# Nanobody substitutions against acyl-CoA-binding protein

The target is an acyl-CoA-binding protein from Dothideomycetes.

Target sequence: MTTSFQKAATDVKNLNSQPSNDELLELYGLYKIANGENIENADKPGMFDLKGKAKYNQWQKFVSEGVTKADAEKKYVELVGSLKQKYGFKG

Starting nanobody, the first template: QVQLVESGGGLVQAGGSLRLSCAASRRSLFLYTMAWFRQAPGKEREFVAKISGILNSTTYGDSVKGRFTISRDNAEYLVYLQMDSLKPEDTAVYYCAADDLFTDGTGPEDFEYWGQGTQVTVSS

Folding the sequences together gives this model.
Amino acid sequence: MTTSFQKAATDVKNLNSQPSNDELLELYGLYKIANGENIENADKPGMFDLKGKAKYNQWQKFVSEGVTKADAEKKYVELVGSLKQKYGFKG
Amino acid sequence: QVQLVESGGGLVQAGGSLRLSCAASRRSLFLYTMAWFRQAPGKEREFVAKISGILNSTTYGDSVKGRFTISRDNAEYLVYLQMDSLKPEDTAVYYCAADDLFTDGTGPEDFEYWGQGTQVTVSS
Repeated sequence: MTTSFQKAATDVKNLNSQPSNDELLELYGLYKIANGENIENADKPGMFDLKGKAKYNQWQKFVSEGVTKADAEKKYVELVGSLKQKYGFKG
Repeated sequence: QVQLVESGGGLVQAGGSLRLSCAASRRSLFLYTMAWFRQAPGKEREFVAKISGILNSTTYGDSVKGRFTISRDNAEYLVYLQMDSLKPEDTAVYYCAADDLFTDGTGPEDFEYWGQGTQVTVSS
């Protein structure tokens, strides 16, 4: 875990406005991979848990695309940077 | 740093209702997973409910499902626990907890920030 990633994970909590659901799902999927979490060990959402399915599917999508831990850290930093410009940042 | 303060606890008769509130010190509540836990005397902290900023997805402990509802008001920086059909076994200290937007866990060890707790007592 890099210093830039750690800063981005802190900075995203200080955005002035809430990102869209799609942006939040992207942050989620990248964060799980950057933290080294293994989707094979995750509990799968239940059949009727649509919100849990959306989170799991976004994570699975990045895994299936071959996003590495290092790639996820880099992409997370880039995404947070764009969100800071789009939504404003207090810090 | 997030500071959490619970309120709304008290004494209520079985079958009654109570609403707990949790006030947070930061404006960015939508970027946290918020949860309620409870602890009865001599027992471990038990997961009650959580709400994620992502899609406001909710998860409930089996013992409260269908009776309790977690919700939040990001504009007021508040999280609520509506407790209906209360039973004596719901008697406990209720804690508000928070962690990163992305936590999927329901254990106490998965949450970084905790309030001081508010007592709920359900009389028979």

Residues are numbered sequentially along each chain. Every structure and every binding outcome below is computed from models, not measured, and should be read as a prediction.

## 1. p.Phe102His

What is the expected binding outcome of p.Phe102His, a substitution in CDR3 of the starting nanobody?

Result: Probably improved binding, by a large margin. The p.Phe102His design becomes the template.

With Phe102, the model finds no reliable placement of the nanobody on the target, so no contacts can be assigned to that side chain. With His102, a trustworthy placement appears. The new side chain rests against the target's Tyr31 and Tyr76 and forms a hydrogen bond with Tyr76. A plausible reason is that histidine is aromatic yet polar, so it can lie against tyrosines and also hydrogen-bond, which phenylalanine's side chain cannot do.

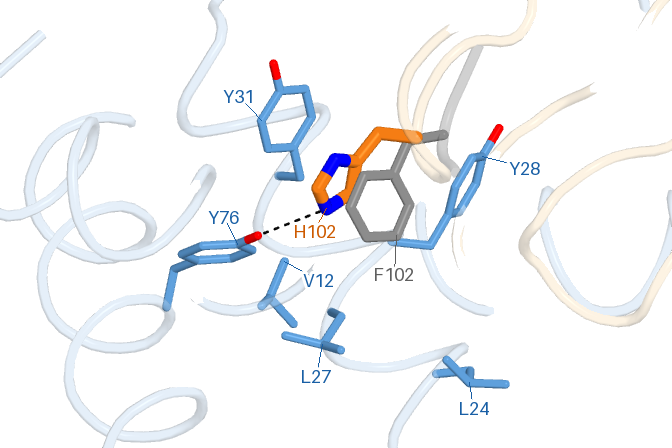
Close-up of p.Phe102His, with the old side chain in gray, the new one in orange and the target's residues, including Tyr31 and Tyr76, in blue. Each close-up shows one of several predicted models, with close polar atoms joined by dashes; only those that persist from model to model count as bonds in the text.

## 2. p.Phe30Leu

Does p.Phe30Leu, in CDR1, give the target a stronger predicted partner than the template?

Result: No, an equivalent one is predicted. The template stays as it is.

Phe30 lies against the target's Ser17 and Gln18, in a loop. Leu30 touches the same two residues. The ring is lost, but a sizable hydrophobic side chain remains, and that may be all this spot needs. Nothing in the contacts suggests that aromaticity matters here.

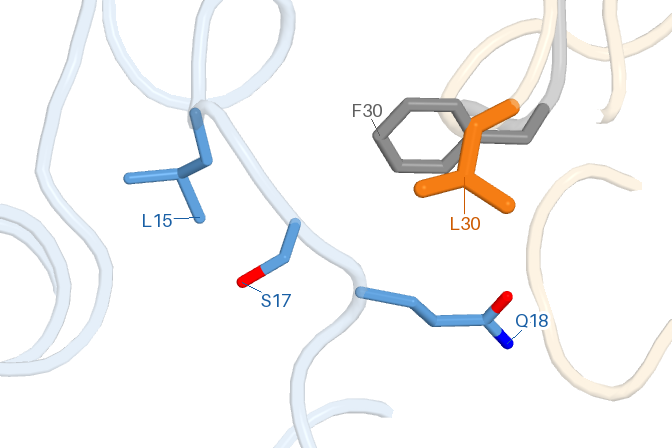
Close-up of p.Phe30Leu, with the target's Leu15, Ser17 and Gln18.

## 3. p.Gly53Tyr

What is the net effect on predicted binding when the template is altered to give the p.Gly53Tyr variant, in CDR2?

Result: A net loss in predicted binding, and a large one. The template is kept.

Gly53 makes only a glancing contact with the target's Leu24, so it contributes little directly. With Tyr53, the model no longer places the nanobody with any confidence, and no new contact can be credited to the ring. The likely problem is size: glycine has no side chain, and a bulky tyrosine may not fit where CDR2 runs close to the target.

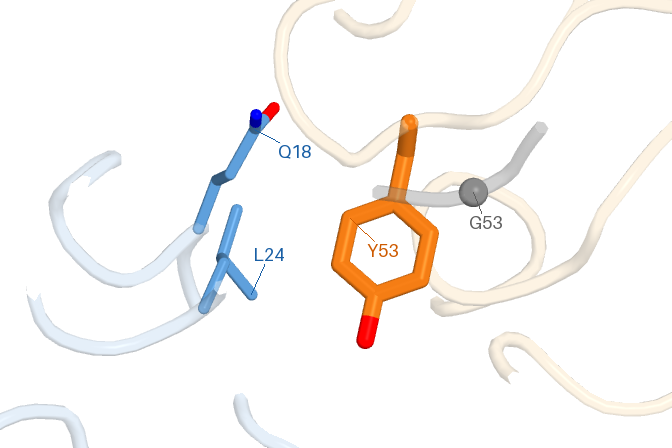
Close-up of p.Gly53Tyr, with the target's Gln18 and Leu24.

## 4. p.Leu55Pro

What is the expected binding outcome of p.Leu55Pro, two positions further along CDR2?

Result: Probably diminished binding, by a large margin. The template does not change.

Leu55 sits against the target's Asn21, Leu25 and Lys51, and its backbone hydrogen-bonds to Lys51. With Pro55, no dependable placement remains, so none of these contacts can be counted on. Proline is rigid and lacks a backbone N–H, so it may disturb the shape of the loop as well as replace a well-placed side chain.

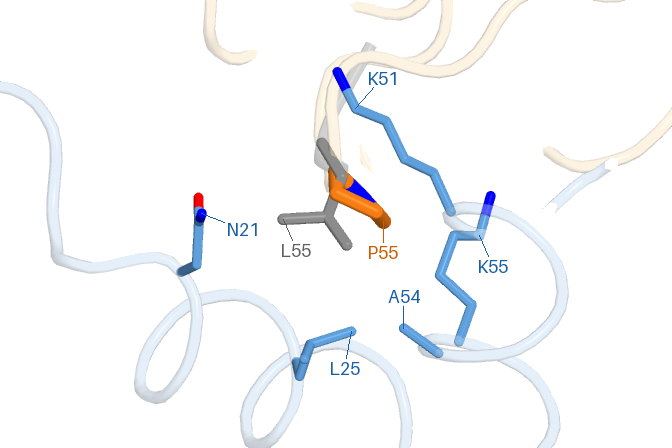
Close-up of p.Leu55Pro, with the target's Asn21, Leu25, Lys51, Ala54 and Lys55.

## 5. p.Leu55Asp

Check the same position with a charged residue: is the p.Leu55Asp design a stronger predicted partner for the target than the template?

Result: No, a much weaker one is predicted. Leu55 remains in the template.

The starting contacts are those of the previous problem: Asn21, Leu25 and Lys51 of the target, plus the backbone hydrogen bond to Lys51. With Asp55, the model again loses its grip on where the nanobody sits. The nearby lysine might seem to invite a negative charge, but the site also includes a leucine. A small charged side chain probably cannot replace the hydrophobic contact that Leu55 provides.

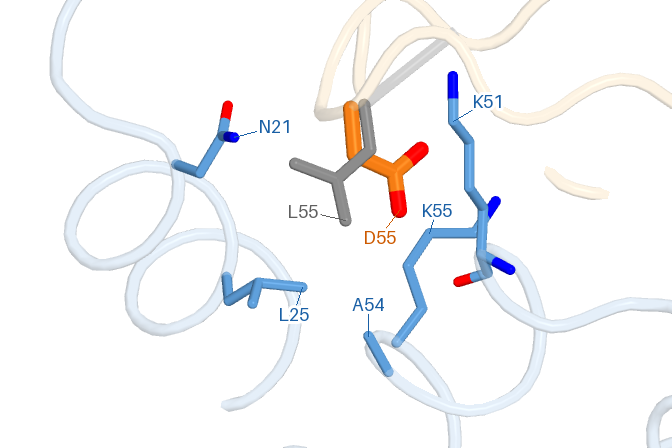
Close-up of p.Leu55Asp, with the target's Asn21, Leu25, Lys51, Ala54 and Lys55.

## 6. p.Ile54Pro

What is the net effect on predicted binding when the template is altered to give the p.Ile54Pro variant, in CDR2?

Result: A net loss in predicted binding, again large. Ile54 is retained.

Ile54 nestles against the target's Leu24, Tyr28 and Lys55. In the p.Ile54Pro design, the nanobody settles in a different position, and Pro54 touches Asn14, Leu15 and Gln18 instead. The variant therefore does not simply lose a contact; it abandons the original arrangement. Proline's rigidity may prevent CDR2 from keeping the shape that the first arrangement requires.

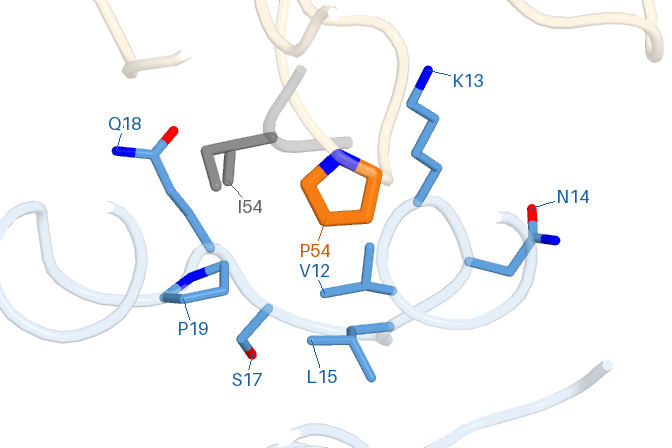
Close-up of p.Ile54Pro, with the old binder laid onto the new pose and target residues including Asn14, Leu15 and Gln18.

## 7. p.Leu55Ile

What is the expected binding outcome of p.Leu55Ile?

Result: Probably improved binding, by a plain margin. The p.Leu55Ile design, which also carries His102, becomes the template.

Leu55 touches the target's Asn21, Leu25 and Lys51. Ile55 keeps all three and adds Leu24 and Lys55, while the backbone hydrogen bond to Lys51 survives. Leucine and isoleucine are equally hydrophobic in broad terms and contain the same atoms, so the gain probably comes from shape: isoleucine's branch lies closer to the backbone and seems to suit this surface better.

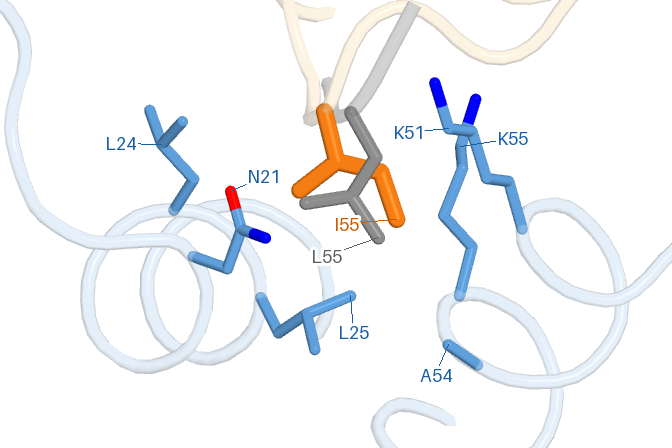
Close-up of p.Leu55Ile, with the target's Asn21, Leu24, Leu25, Lys51, Ala54 and Lys55.

## 8. p.Ser52Asn

Does p.Ser52Asn, in CDR2, give the target a stronger predicted partner than the template?

Result: No, a much weaker one is predicted. Ser52 stays.

Ser52 hydrogen-bonds to the target's Lys55. With Asn52, the model offers no dependable placement, and that bond can no longer be assigned. Asparagine is also polar and able to hydrogen-bond, so lost polarity is not an obvious explanation. Its larger side chain may be the difficulty, although the contacts do not prove this.

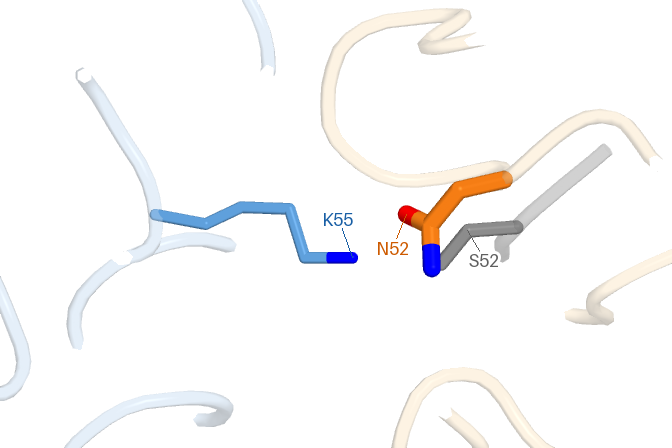
Close-up of p.Ser52Asn, with the target's Lys55.

## 9. p.Leu31Phe

What is the net effect on predicted binding when the template is altered to give the p.Leu31Phe variant, in CDR1?

Result: A net loss in predicted binding, and a large one. Leu31 is kept.

Leu31 lies against the target's Lys13 and Leu15. With Phe31, the placement of the nanobody becomes unreliable. Phenylalanine is just as hydrophobic in character, so the likelier culprit is its larger, flat ring, which may not fit the space that leucine fills.

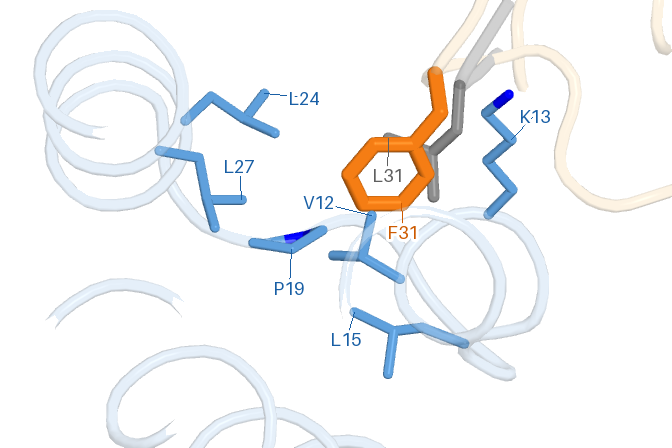
Close-up of p.Leu31Phe, with target residues including Lys13, Leu15, Pro19 and Leu24.

## 10. p.Asp104Phe

What is the expected binding outcome of p.Asp104Phe, in CDR3?

Result: Probably diminished binding, by a large margin. The template keeps Asp104.

Asp104 does several jobs at once. It touches and hydrogen-bonds to the target's Tyr28, and it forms salt bridges with Lys32 and Lys55. With Phe104, no trustworthy placement is found. Phenylalanine has no charge to offer the two lysines, which is probably the heart of the loss.

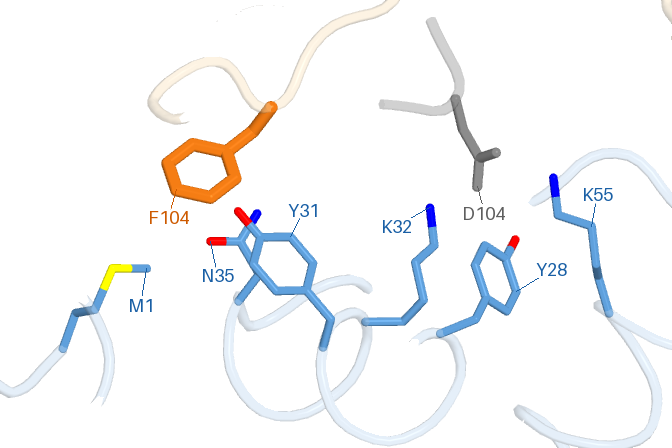
Close-up of p.Asp104Phe, with the variant laid onto the earlier design's pose and target residues including Tyr28, Lys32 and Lys55.

## 11. p.Leu31Ile

Position 31 can be tested with a subtler change. Is the p.Leu31Ile design a stronger predicted partner for the target than the template?

Result: No, a much weaker one is predicted. Leu31 stays in place.

Leu31 rests on the target's Lys13 and Leu15. In the p.Leu31Ile design, the nanobody adopts a different position, where Ile31 has only a backbone hydrogen bond to Lys13. Since the two side chains match in size and hydrophobicity, shape is the natural suspect. At position 55 the same exchange is predicted to help, so the preference belongs to the site, not to the residue type.

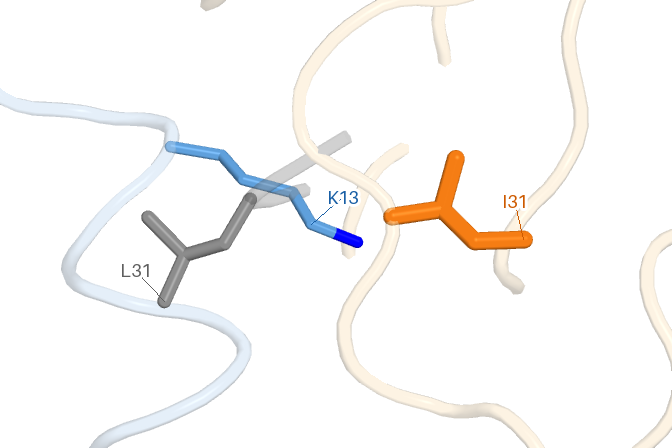
Close-up of p.Leu31Ile, with the old binder laid onto the new pose and the target's Lys13.

## 12. p.His102Phe

What is the net effect on predicted binding when the template is altered to give the p.His102Phe variant? This restores the starting residue, now beside Ile55.

Result: A net loss in predicted binding, and a large one. His102 remains.

In the current template, His102 touches the target's Ala9, Tyr31 and Tyr76 and hydrogen-bonds to Tyr76. With Phe102, confidence in the placement disappears, as in the starting nanobody. Both comparisons at this position therefore agree. An aromatic ring alone does not seem sufficient; the polar character of histidine appears to matter.

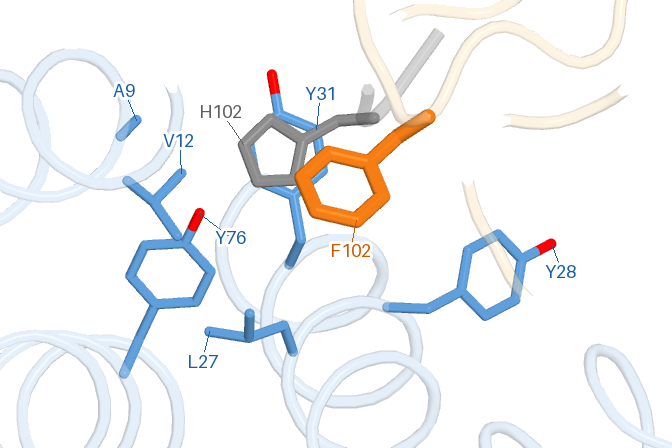
Close-up of p.His102Phe, with target residues including Ala9, Tyr31 and Tyr76.

## 13. p.Asp99Gly

What is the expected binding outcome of p.Asp99Gly, at the start of CDR3?

Result: Probably improved binding, by a large margin. The p.Asp99Gly design becomes the template, now carrying Gly99, Ile55 and His102.

Neither Asp99 nor Gly99 has a steady contact with the target. The visible change is next door: the nanobody's Asp100, previously lying against the target's Lys13, now forms a salt bridge with it. Glycine's flexibility may let the loop adjust in a way that favors this pairing. Even so, one altered contact does not fully explain so large a predicted gain.

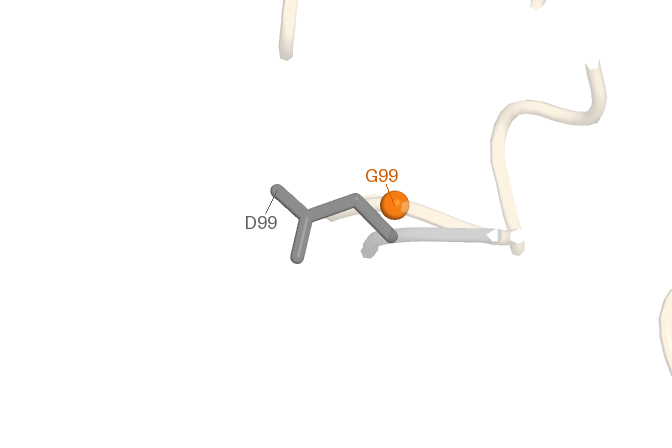
Close-up of p.Asp99Gly, where no target residue is close enough to be drawn.

## 14. p.Asn56Gly

Does p.Asn56Gly, in CDR2, give the target a stronger predicted partner than the template?

Result: No, an equivalent one is predicted. The template is unchanged.

Asn56 only grazes the target's Lys51, and Gly56 does the same. Removing the side chain costs nothing noticeable, presumably because it was contributing little. Position 56 lies beside the sensitive position 55, yet it behaves quite differently.

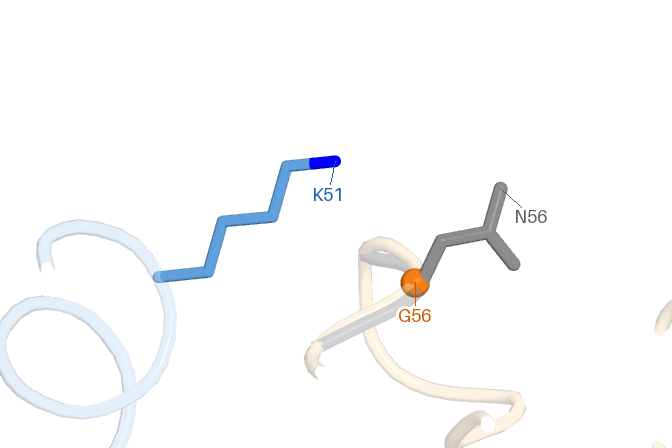
Close-up of p.Asn56Gly, with the target's Lys51.

## 15. p.Asp104Phe, with Gly99 present

What is the net effect on predicted binding when the new template is altered to give the p.Asp104Phe variant?

Result: A net loss in predicted binding, as large in kind as before. Asp104 is retained.

Asp104 still touches and hydrogen-bonds to the target's Tyr28 and still bridges to Lys32 and Lys55. With Phe104, the model once more fails to settle on a placement. The improvement that came with Gly99 does not rescue the substitution, which is consistent with a real need for negative charge beside the two lysines.

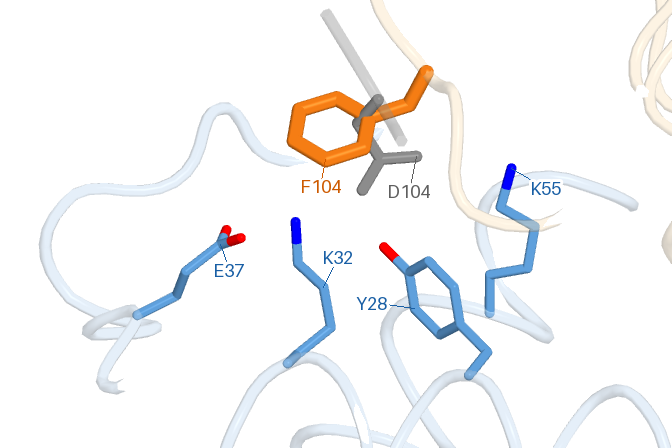
Close-up of p.Asp104Phe, with the target's Tyr28, Lys32, Glu37 and Lys55.

## 16. p.Ile55Gln

What is the expected binding outcome of p.Ile55Gln?

Result: Probably diminished binding, by a large margin. Ile55 stays.

Ile55 touches the target's Asn21, Leu24, Leu25, Lys51 and Lys55. Gln55 retains only Leu25 and Lys51, though the backbone hydrogen bond to Lys51 persists. That bond is evidently not enough to preserve predicted binding. Glutamine's polar side chain is probably a poor substitute for a hydrophobic one against the two leucines.

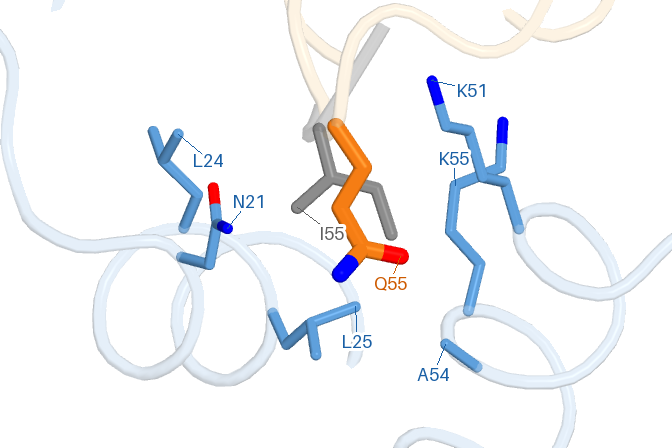
Close-up of p.Ile55Gln, with target residues including Asn21, Leu24, Leu25, Lys51 and Lys55.

## 17. p.Phe30Thr

Is the p.Phe30Thr design, altered in CDR1, a stronger predicted partner for the target than the template?

Result: No, a weaker one is predicted, by a plain rather than a large margin. Phe30 is kept.

Phe30 lies against the target's Ser17 and Gln18. Thr30 merely brushes Gln18. Elsewhere, the nanobody's Asn74 gains a hydrogen bond to Gln18, but this does not offset the predicted loss. Threonine is smaller and more polar than phenylalanine or leucine, so it probably covers this patch less well.

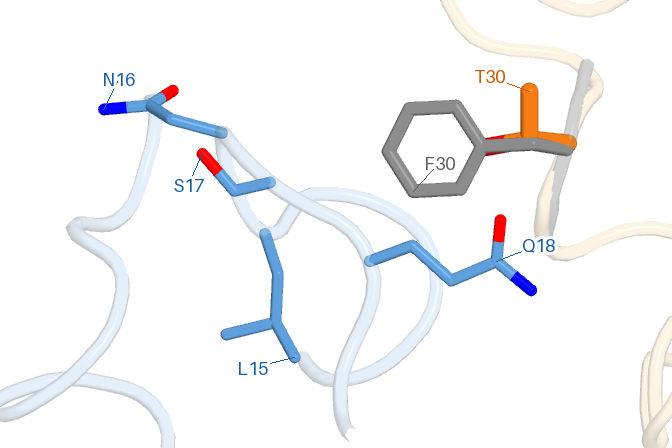
Close-up of p.Phe30Thr, with the target's Leu15, Asn16, Ser17 and Gln18.

## The best design and what this target wants

The best design overall is p.Leu55Ile/p.Asp99Gly/p.Phe102His, predicted to bind far more strongly than the starting nanobody.

Final sequence: QVQLVESGGGLVQAGGSLRLSCAASRRSLFLYTMAWFRQAPGKEREFVAKISGIINSTTYGDSVKGRFTISRDNAEYLVYLQMDSLKPEDTAVYYCAAGDLHTDGTGPEDFEYWGQGTQVTVSS

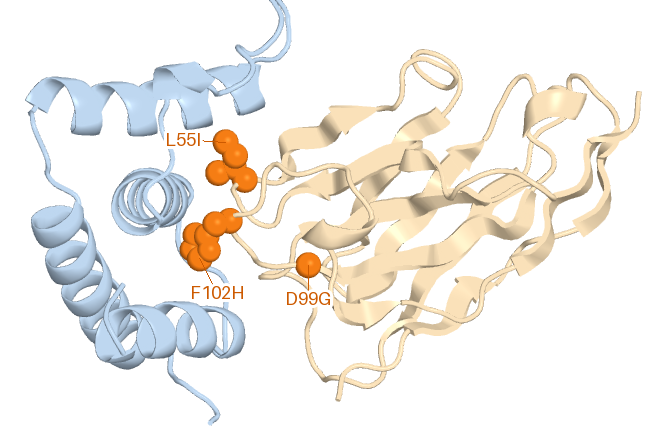
The whole final complex, with the target in pale blue, the binder in pale orange and the side chains that differ from the start as orange spheres.

The predictions favor a binder that combines hydrophobic contacts with well-placed negative charge. In CDR2, position 55 calls for a hydrophobic side chain of the right shape against the target's Leu24 and Leu25: isoleucine does better than leucine, while proline, aspartate and glutamine all do much worse. Ile54 serves a neighboring patch formed by Leu24, Tyr28 and Lys55, and proline is best avoided there. Ser52 and Gly53 appear to need their small size, since asparagine and tyrosine, respectively, are predicted to be costly. Position 56 is more forgiving, at least toward glycine.

In CDR3, position 102 favors histidine, which meets Tyr31 and Tyr76, over phenylalanine. Position 104 favors aspartate, which pairs with Lys32 and Lys55; phenylalanine fails there in both templates tested. Asp100 pairs with Lys13 in the final model, but it is never varied, so its importance is only inferred. Glycine at position 99 is strongly favored over aspartate, for reasons the contacts only partly reveal.

In CDR1, leucine suits position 31 better than either phenylalanine or isoleucine. Position 30 accepts phenylalanine or leucine against Ser17 and Gln18, but threonine appears too slight. Overall, the predictions advise keeping the lysines matched with acidic residues, the leucines covered by hydrophobic ones, and bulk or proline out of the tested CDR2 positions.